Mutating a nanobody against a tautomerase cis-CaaD-like protein

An asparagine in a loop, followed closely by a proline and two phenylalanines, marks this site on the target, a tautomerase cis-CaaD-like domain-containing protein from Opisthokonta. Every structure here is computed, and every binding outcome is inferred from those structures without measurement.

Target sequence: MSQSTVCITLYIFRGNPDFYFARHVLAYFTSPEDPGFHETVHAQHEDEGDPWKVDRIHRRVDWALSATYLSHVNVGAVKVWKGREMEPVNVVAATPVEGREKMSDWNCQTFILEGLQALVSEGIRRWSGMTLLKGS

Starting nanobody sequence: QVQLQESGGGLVQPGGSLRLSCAASGSISKFHSMGWYRQTPGNQRELVATIFSNGKAPYADSLKGRFTISRENAENTVYLQMNSLKPEDTAIYYCKYPKGPGIDDDDEYWGQGTQVTVSS

Folding the sequences together gives this model.
């Protein structure tokens, strides 16, 4: 039985004008054991008051080359059985967005935070029922 | 396409007041903020005030208490109330409507500018 590592990197983009509350954030998933695995998840909407939607990109993107790129941070990794690399991506992508346009303090940043919180909770349940390897 | 129409500029005495307006029309989408910048010859445009979709309205520090940005019910028109005007406020004032934060998109829309002149 073999495992894959799913690495999670948050990319942060400047607001216009750039204030911390106006910045955009997305999650980027990769796996060193599967060089073809590249997944992006974030929440977007067209205008204030418009419904939020989850946006997913299933290809390699160099987000550091974006015109509005500000920074990125590696927030960790999860270990999954080989072939299950999409599971942590799906956990984050399942973060509820319906009706959130009516909440003044909810945005793409809170989507990511809620998604990562769900990933930790699901990781304890799911990866407790899987063989987890210690270390890197 | 988004079109921005500024109005309200002109000549005013020191200590006077002006109210600038900016109406956005066209393919209005991806609203993130709307705001005012100003420019003097030989310099880059500088932020005066902006209002974000969440209602936050940061101002340049030097303008606190004299300028107020507001957004009327329609969301696509913003106003800049300028009080206690000084000669150093003389500039071309531009309205800005960003396209919104896109993955590779830092495009933005600017008005043609409205001249504000403060002189005795």
């Amino acid at each position: 039985m073999s495992q894959s590592t799913v690495c999670i990197t948050l990319y942060i983009f400047r607001g216009n004008p750039d204030f911390y509350f106006a910045r955009h954030v997305l999650a980027y998933f990769t796996s060193p054991e599967d060089p073809g695995f590249h997944e992006t998840v974030h929440a977007q909407h067209e205008d204030e008051g418009d419904p939020w939607k989850v946006d997913r990109i299933h290809r390699r993107v160099d987000w550091a080359l974006s015109a509005t790129y500000l920074s990125h941070v590696n927030v960790g990794a999860v270990k999954v059985w080989k072939g299950r690399e999409m599971e942590p991506v799906n956990v984050v992508a399942a973060t509820p967005v319906e009706g959130r346009e009516k909440m003044s303090d909810w945005n793409c940043q809170t989507f990511i935070l809620e998604g990562l919180q769900a990933l930790v909770s699901e990781g304890i349940r799911r990866w407790s029922g899987m063989t987890l390897l210690k270390g890197s | 396409q988004v079109q921005l129409q500024e109005s309200g500029g002109g000549l005013v005495q020191p200590g006077g007041s002006l109210r600038l307006s900016c109406a956005a029309s066209g393919s209005i989408s991806k609203f993130h903020s709307m705001g005012w910048y100003r420019q003097t010859p030989g310099n880059q445009r500088e932020l005066v005030a902006t209002i974000f979709s969440n209602g936050k309205a940061p101002y340049a520090d030097s303008l606190k208490g004299r300028f107020t940005i507001s957004r009327e019910n329609a969301e696509n028109t913003v106003y800049l109330q300028m009080n206690s005007l000084k000669p150093e406020d003389t500039a071309i004032y531009y309205c800005k409507y960003p396209k919104g934060p896109g993955i590779d998109d830092d495009d933005e829309y600017w008005g043609q500018g409205t001249q504000v002149t403060v002189s005795s």

Numbering is sequential along each chain and follows no antibody scheme. At the start, the target's asparagine, N16, is met by binder S33, K96, P98 and E108. Binder F52 lies against target P17, F19, F21 and A22. The binder's first binding loop, CDR1, runs beside the target's acidic E46 and D47, while CDR3 reaches target W63 and S66. All mutations are in the binder, and each variant is made from the best design so far.

1. Problem: How does I28G/F31K/D104P compare with the starting design? Solution: It is predicted to weaken binding, and no reliable binding position emerges. In CDR1, F31 had hydrogen-bonded through its backbone to target E46 and D47, whereas I28, and D104 in CDR3, had little or no contact. Glycine loosens a backbone and proline restricts it, so altered loop shapes may contribute.

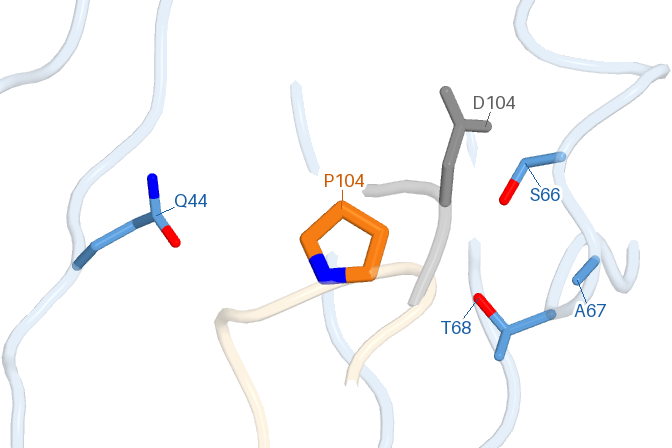
D104P near target Q44, S66, A67 and T68, overlaid on the earlier pose, with the old side chain gray, the new one orange and target residues blue. Throughout, dashed lines are the polar contacts of just the one model drawn; the text counts only contacts that most of the models share.

2. Problem: What does G100R do in CDR3? Solution: Predicted affinity is essentially unchanged, and the starting design stays. The glycine had no stable contact, while arginine rests on target H45 and hydrogen-bonds to it. The cost of immobilizing a long side chain may cancel the benefit.

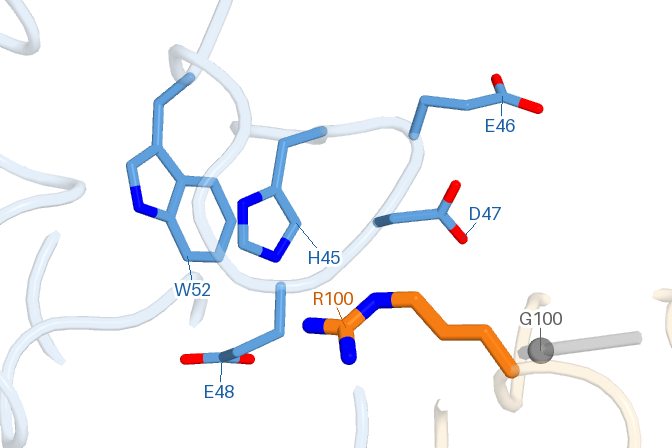
G100R beside target H45, E46, D47, E48 and W52.

3. Problem: How does F52M/G102A/E108W fare? Solution: It is a predicted loss, with no dependable model of the complex. It removes both the CDR2 ring that covered target P17, F19, F21 and A22 and the CDR3 carboxylate that hydrogen-bonded to target N16. Either could matter, and G102, which only grazed target T68, cannot be ruled out.

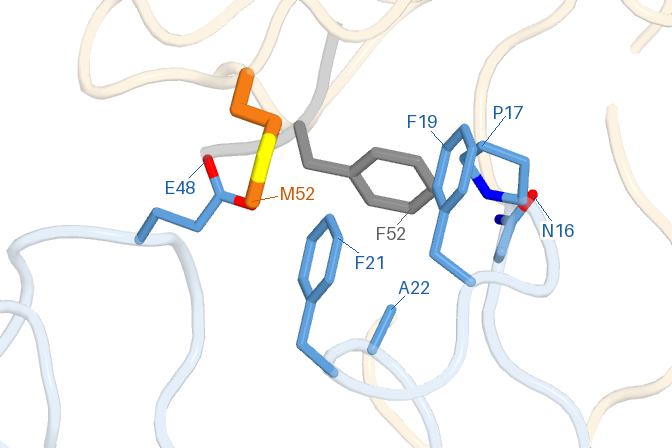
F52M among target N16, P17, F19, F21 and A22.

4. Problem: What follows from P58V in CDR2? Solution: It is expected to enhance affinity and is carried forward. Proline touched target F19, and valine reaches both F19 and F21, suggesting that a branched hydrocarbon fits this aromatic pair better. Contacts also shift elsewhere, with binder H32 gaining a hydrogen bond to the backbone of target N16.

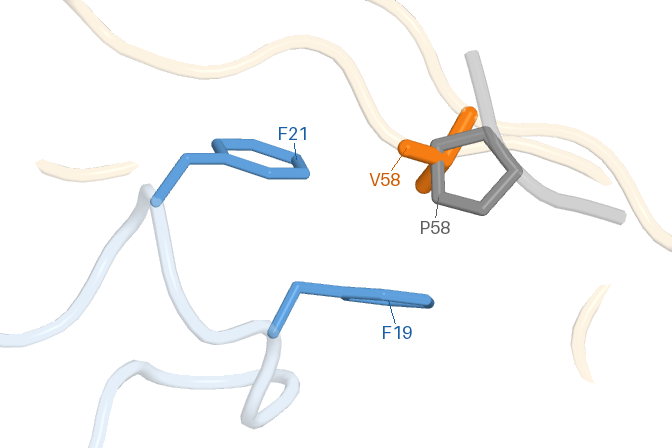
P58V beside target F19 and F21.

5. Problem: What is the effect of K30R/H32L in CDR1? Solution: The pair is expected to reduce affinity. K30 had hydrogen-bonded to target Q44, and H32 to the backbone of target N16, a bond that leucine's side chain cannot make. That explanation is tentative, since the variant cannot be placed reliably.

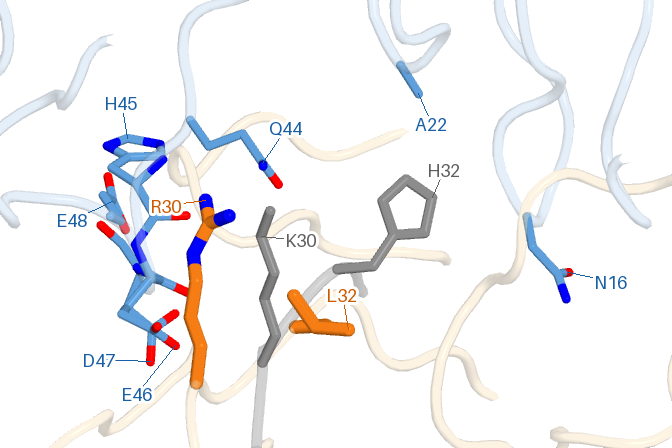
K30R/H32L overlaid on the earlier pose, near target N16, A22, Q44 and E46.

6. Problem: How does K30R/P98V/D106L compare? Solution: It brings a large predicted gain and becomes the best design so far. In CDR3, L106 gives up the aspartate's salt bridge to target R14 and lies against target G15, N16 and T68, while V98 still touches N16. R30 trades a bond with target Q44 for contact with E46 and a backbone hydrogen bond to D47. Better packing around target N16 is plausible, but no mutation is tested alone.

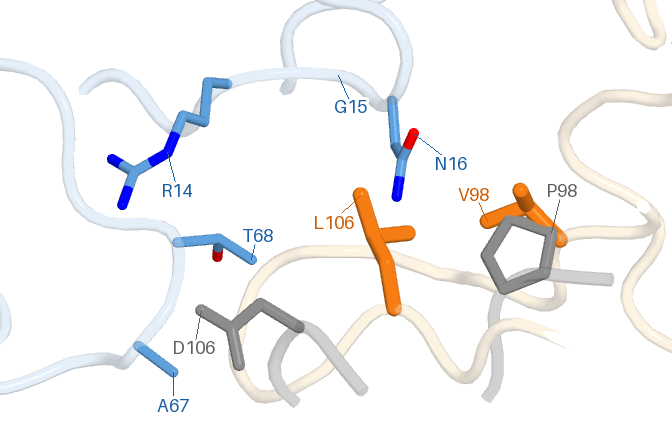
D106L and P98V with target R14, G15, N16, A67 and T68.

7. Problem: What happens with R30I/I103Y/L106F? Solution: Predicted binding is about level, so the variant is set aside. In CDR3, Y103 adds contact with target H42 and a hydrogen bond to Q44, and F106 keeps the leucine's partners. I30 loses the backbone bond to target D47, so gains and losses may offset each other.

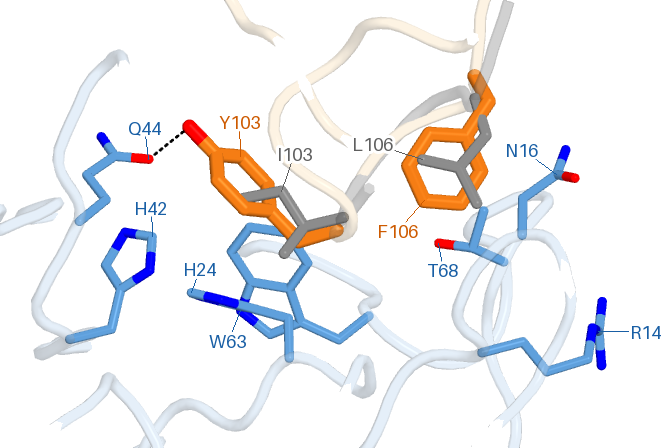
I103Y and L106F among target N16, H24, H42, Q44, W63 and T68.

8. Problem: Where does S53Q/G102D/D104S lead? Solution: It is predicted to weaken binding. In CDR2, Q53 leaves target E48 for H45 and D47. In CDR3, D102 loses the glycine's backbone bond to target T68, although S104 gains one to target S66. Binder R30 and F31 also lose their backbone bonds to target D47, so the cost may be spread across the loops.

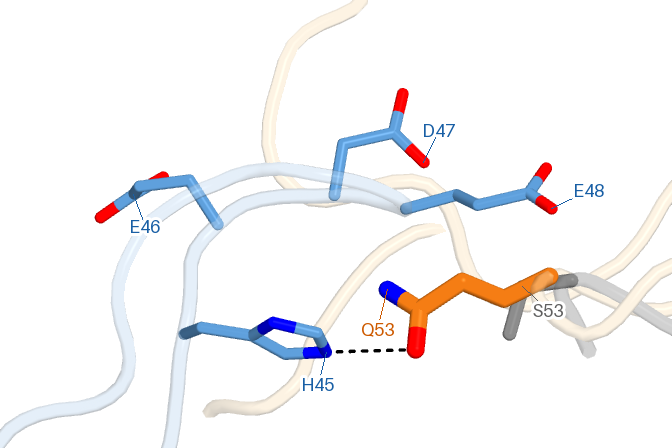
S53Q beside target H45, E46, D47 and E48.

9. Problem: What does K56Y do in CDR2? Solution: The result is a predicted loss. Tyrosine lies against target F21, as lysine did, and gains no new partner, while binder S53 loses its packing against target E48. An aromatic neighbour does not guarantee that another ring will fit, though the contacts give no firm reason.

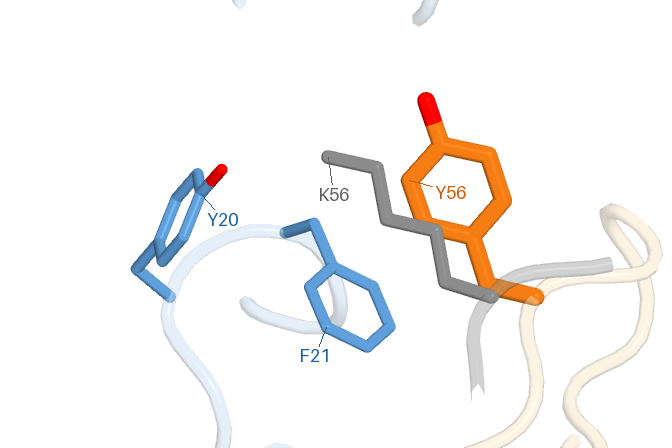
K56Y next to target Y20 and F21.

10. Problem: How does F31R/H32F fare in CDR1? Solution: It is expected to reduce affinity sharply. R31 only brushes target H45 and E46, without the backbone bond to D47, and F32 loses the histidine's hold on target N16. Binder F52 and S53 also lose contacts, suggesting that the disturbance spreads to CDR2.

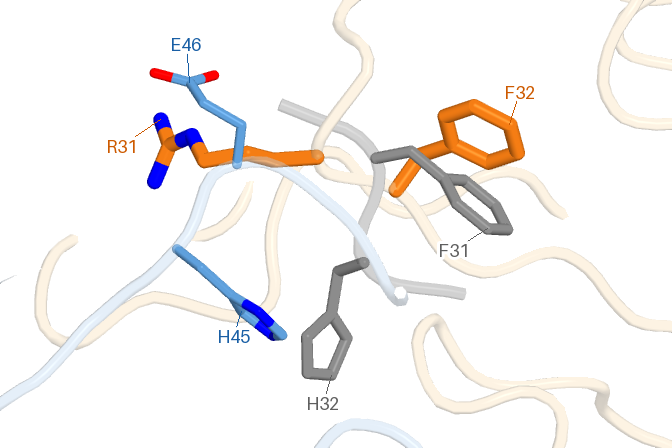
F31R/H32F near target H45 and E46, with the old binder overlaid on the new pose.

11. Problem: What comes of S53Q/G102L/L106K? Solution: Binding is predicted to weaken. L102 settles against target G15, N16 and T68, but K106 leaves those same residues, and Q53 again moves from target E48 to H45 and D47. A charged side chain may suit position 106 poorly, though its share of the loss is uncertain.

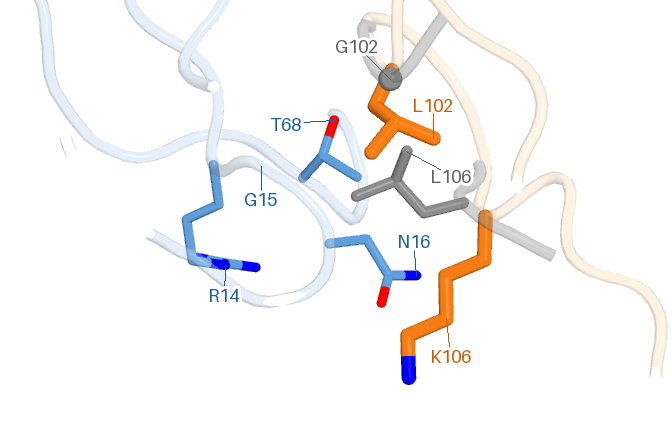
G102L and L106K with target R14, G15, N16 and T68.

12. Problem: What does S53K do alone? Solution: It leaves predicted affinity much the same and is not kept. Lysine gives up the serine's contacts with target E48 and hydrogen-bonds to target H45, apparently an even trade. No salt bridge appears, despite the acidic residues nearby.

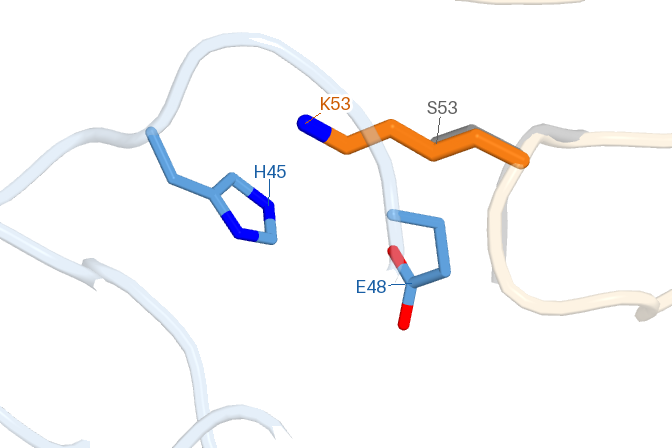
S53K with target H45 and E48.

13. Problem: How does K56I/D104V compare? Solution: It is predicted to strengthen binding, and both mutations are carried forward. D104 had only skimmed the target, whereas V104 nestles against target F13 and W63 and makes a backbone bond to T68. Binder I103 cedes those aromatic partners and gains target Q44, while I56 stays on target F21. Hydrocarbon probably suits both patches better than charge, though the mutations cannot be credited separately.

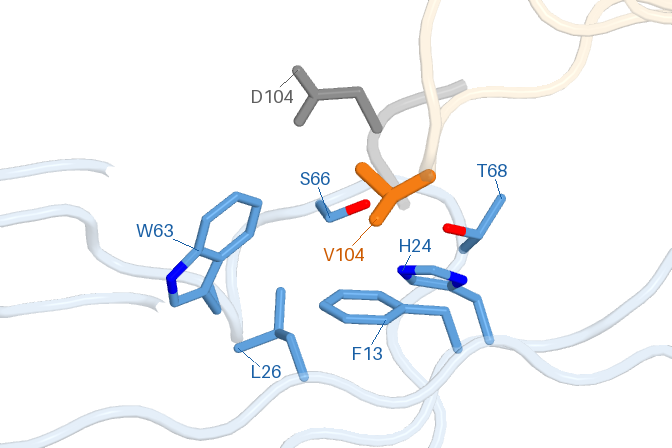
D104V among target F13, H24, L26, W63, S66 and T68, with the old binder overlaid on the new pose.

14. Problem: What is the effect of H32L/N54G? Solution: It is expected to reduce affinity. G54 in CDR2 gains a backbone bond to target E48, but L32 keeps none of the histidine's contacts with target N16 and A22. The new bond apparently fails to compensate.

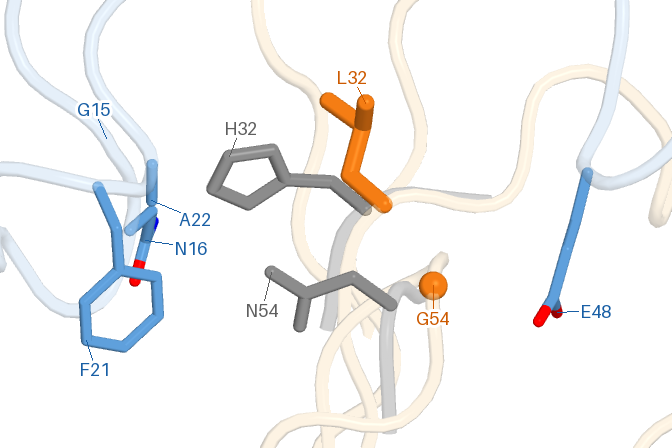
H32L/N54G with target G15, N16, F21, A22 and E48.

15. Problem: What happens with S53N/I56G/E108Q? Solution: The predicted loss is large, and the binder's placement becomes uncertain. Glycine removes the side chain that covered target F21, glutamine removes the charge from a hydrogen-bond partner of target N16, and asparagine replaces the serine beside target E48. Any of these could contribute.

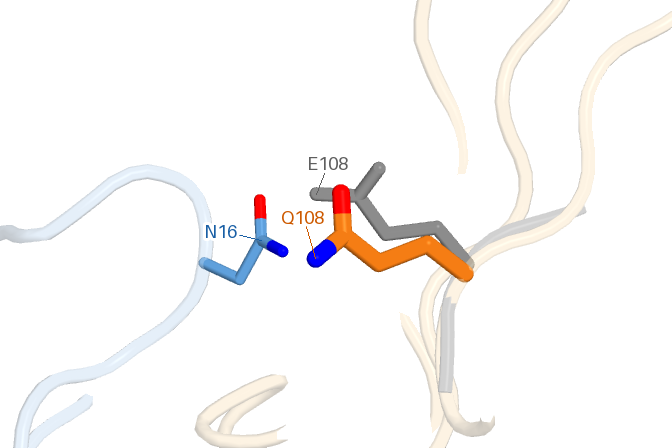
E108Q beside target N16, overlaid on the earlier pose.

16. Problem: What does H32L do by itself? Solution: It is predicted to weaken binding. The hydrogen bond to the backbone of target N16 disappears, along with packing against N16 and A22, and binder L106 slips off target G15. Here the mutation is isolated, supporting the inference that histidine's polar ring supplies something leucine cannot.

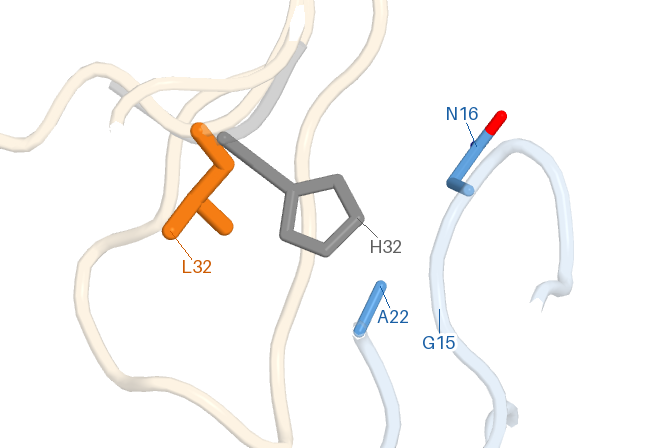
H32L near target G15, N16 and A22.

17. Problem: How does R30K/H32K/V98E fare? Solution: It is expected to reduce affinity greatly, and no convincing complex is modelled. R30 had formed a salt bridge with target E46 and a hydrogen bond to Q44, while H32 and V98 both touched target N16. Burying new charges beside that asparagine may be costly, as may shortening the reach of position 30.

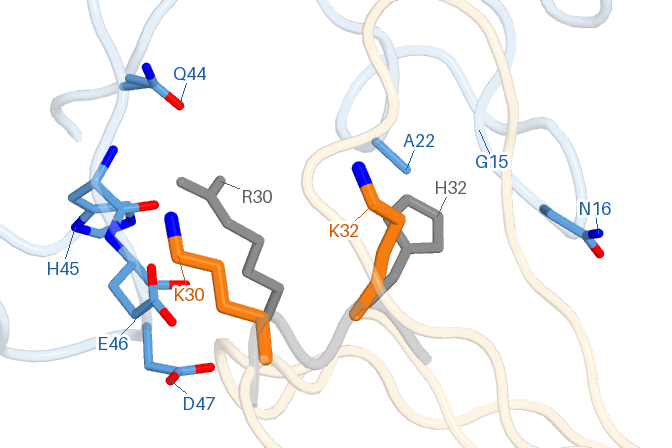
H32K and R30K overlaid on the earlier pose, near target N16, A22, Q44, E46 and D47.

18. Problem: What follows from I103V in CDR3? Solution: Predicted binding hardly moves, so isoleucine stays. Valine keeps contact with target Q44 and touches H24 in place of H42, suggesting that this spot tolerates a slightly smaller side chain.

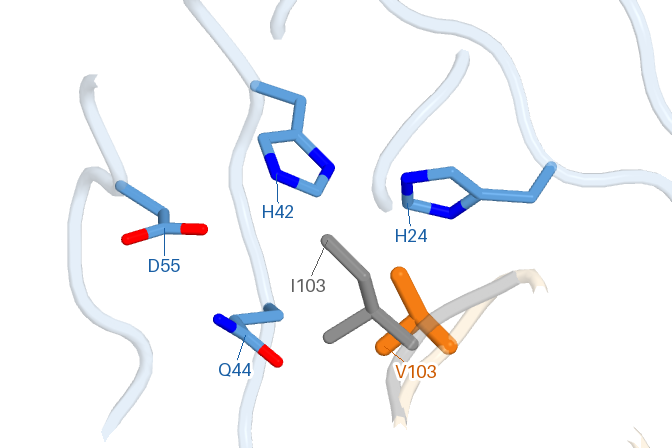
I103V among target H24, H42, Q44 and D55.

The best design overall is variant 13, carrying K30R/K56I/P58V/P98V/D104V/D106L. It represents a large predicted gain over the start, and its interface is modelled with confidence.

Final sequence: QVQLQESGGGLVQPGGSLRLSCAASGSISRFHSMGWYRQTPGNQRELVATIFSNGIAVYADSLKGRFTISRENAENTVYLQMNSLKPEDTAIYYCKYVKGPGIVDLDEYWGQGTQVTVSS

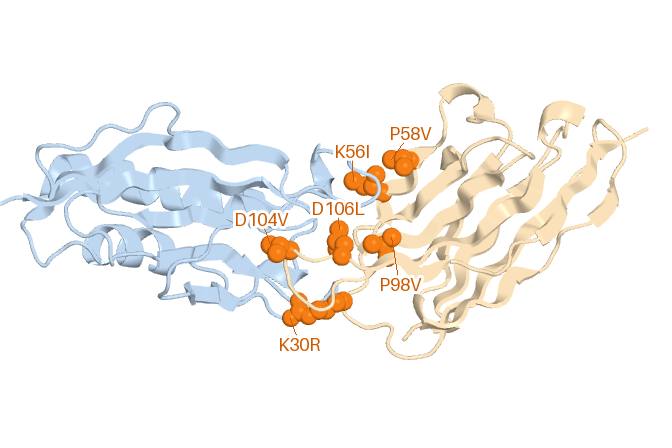
The whole final complex, with the target pale blue, the binder pale orange and side chains that differ from the start as orange spheres.

The predictions favor a binder that surrounds target N16 with hydrogen-bond partners, here H32, S33, K96 and E108, with nonpolar V98 and L106 alongside. They also favor hydrophobic cover for the target's aromatic patches: binder F52, I56 and V58 over target F19 and F21, and binder V104 against target F13 and W63. Of the retained mutations, only P58V is shown to help alone. Along the target's acidic loop, the favored arrangement pairs binder R30 with target E46 and keeps the CDR1 backbone bonded to target D47.

Binder positions 53, 100 and 103 show some tolerance, though new contacts there bring no predicted gain. The predictions argue most consistently against replacing binder H32, and also against tyrosine at position 56. With less certainty, because the mutations come in groups, they discourage replacing binder F31, F52 or E108, stripping the side chain from position 56, or placing charge at positions 98, 102 or 106.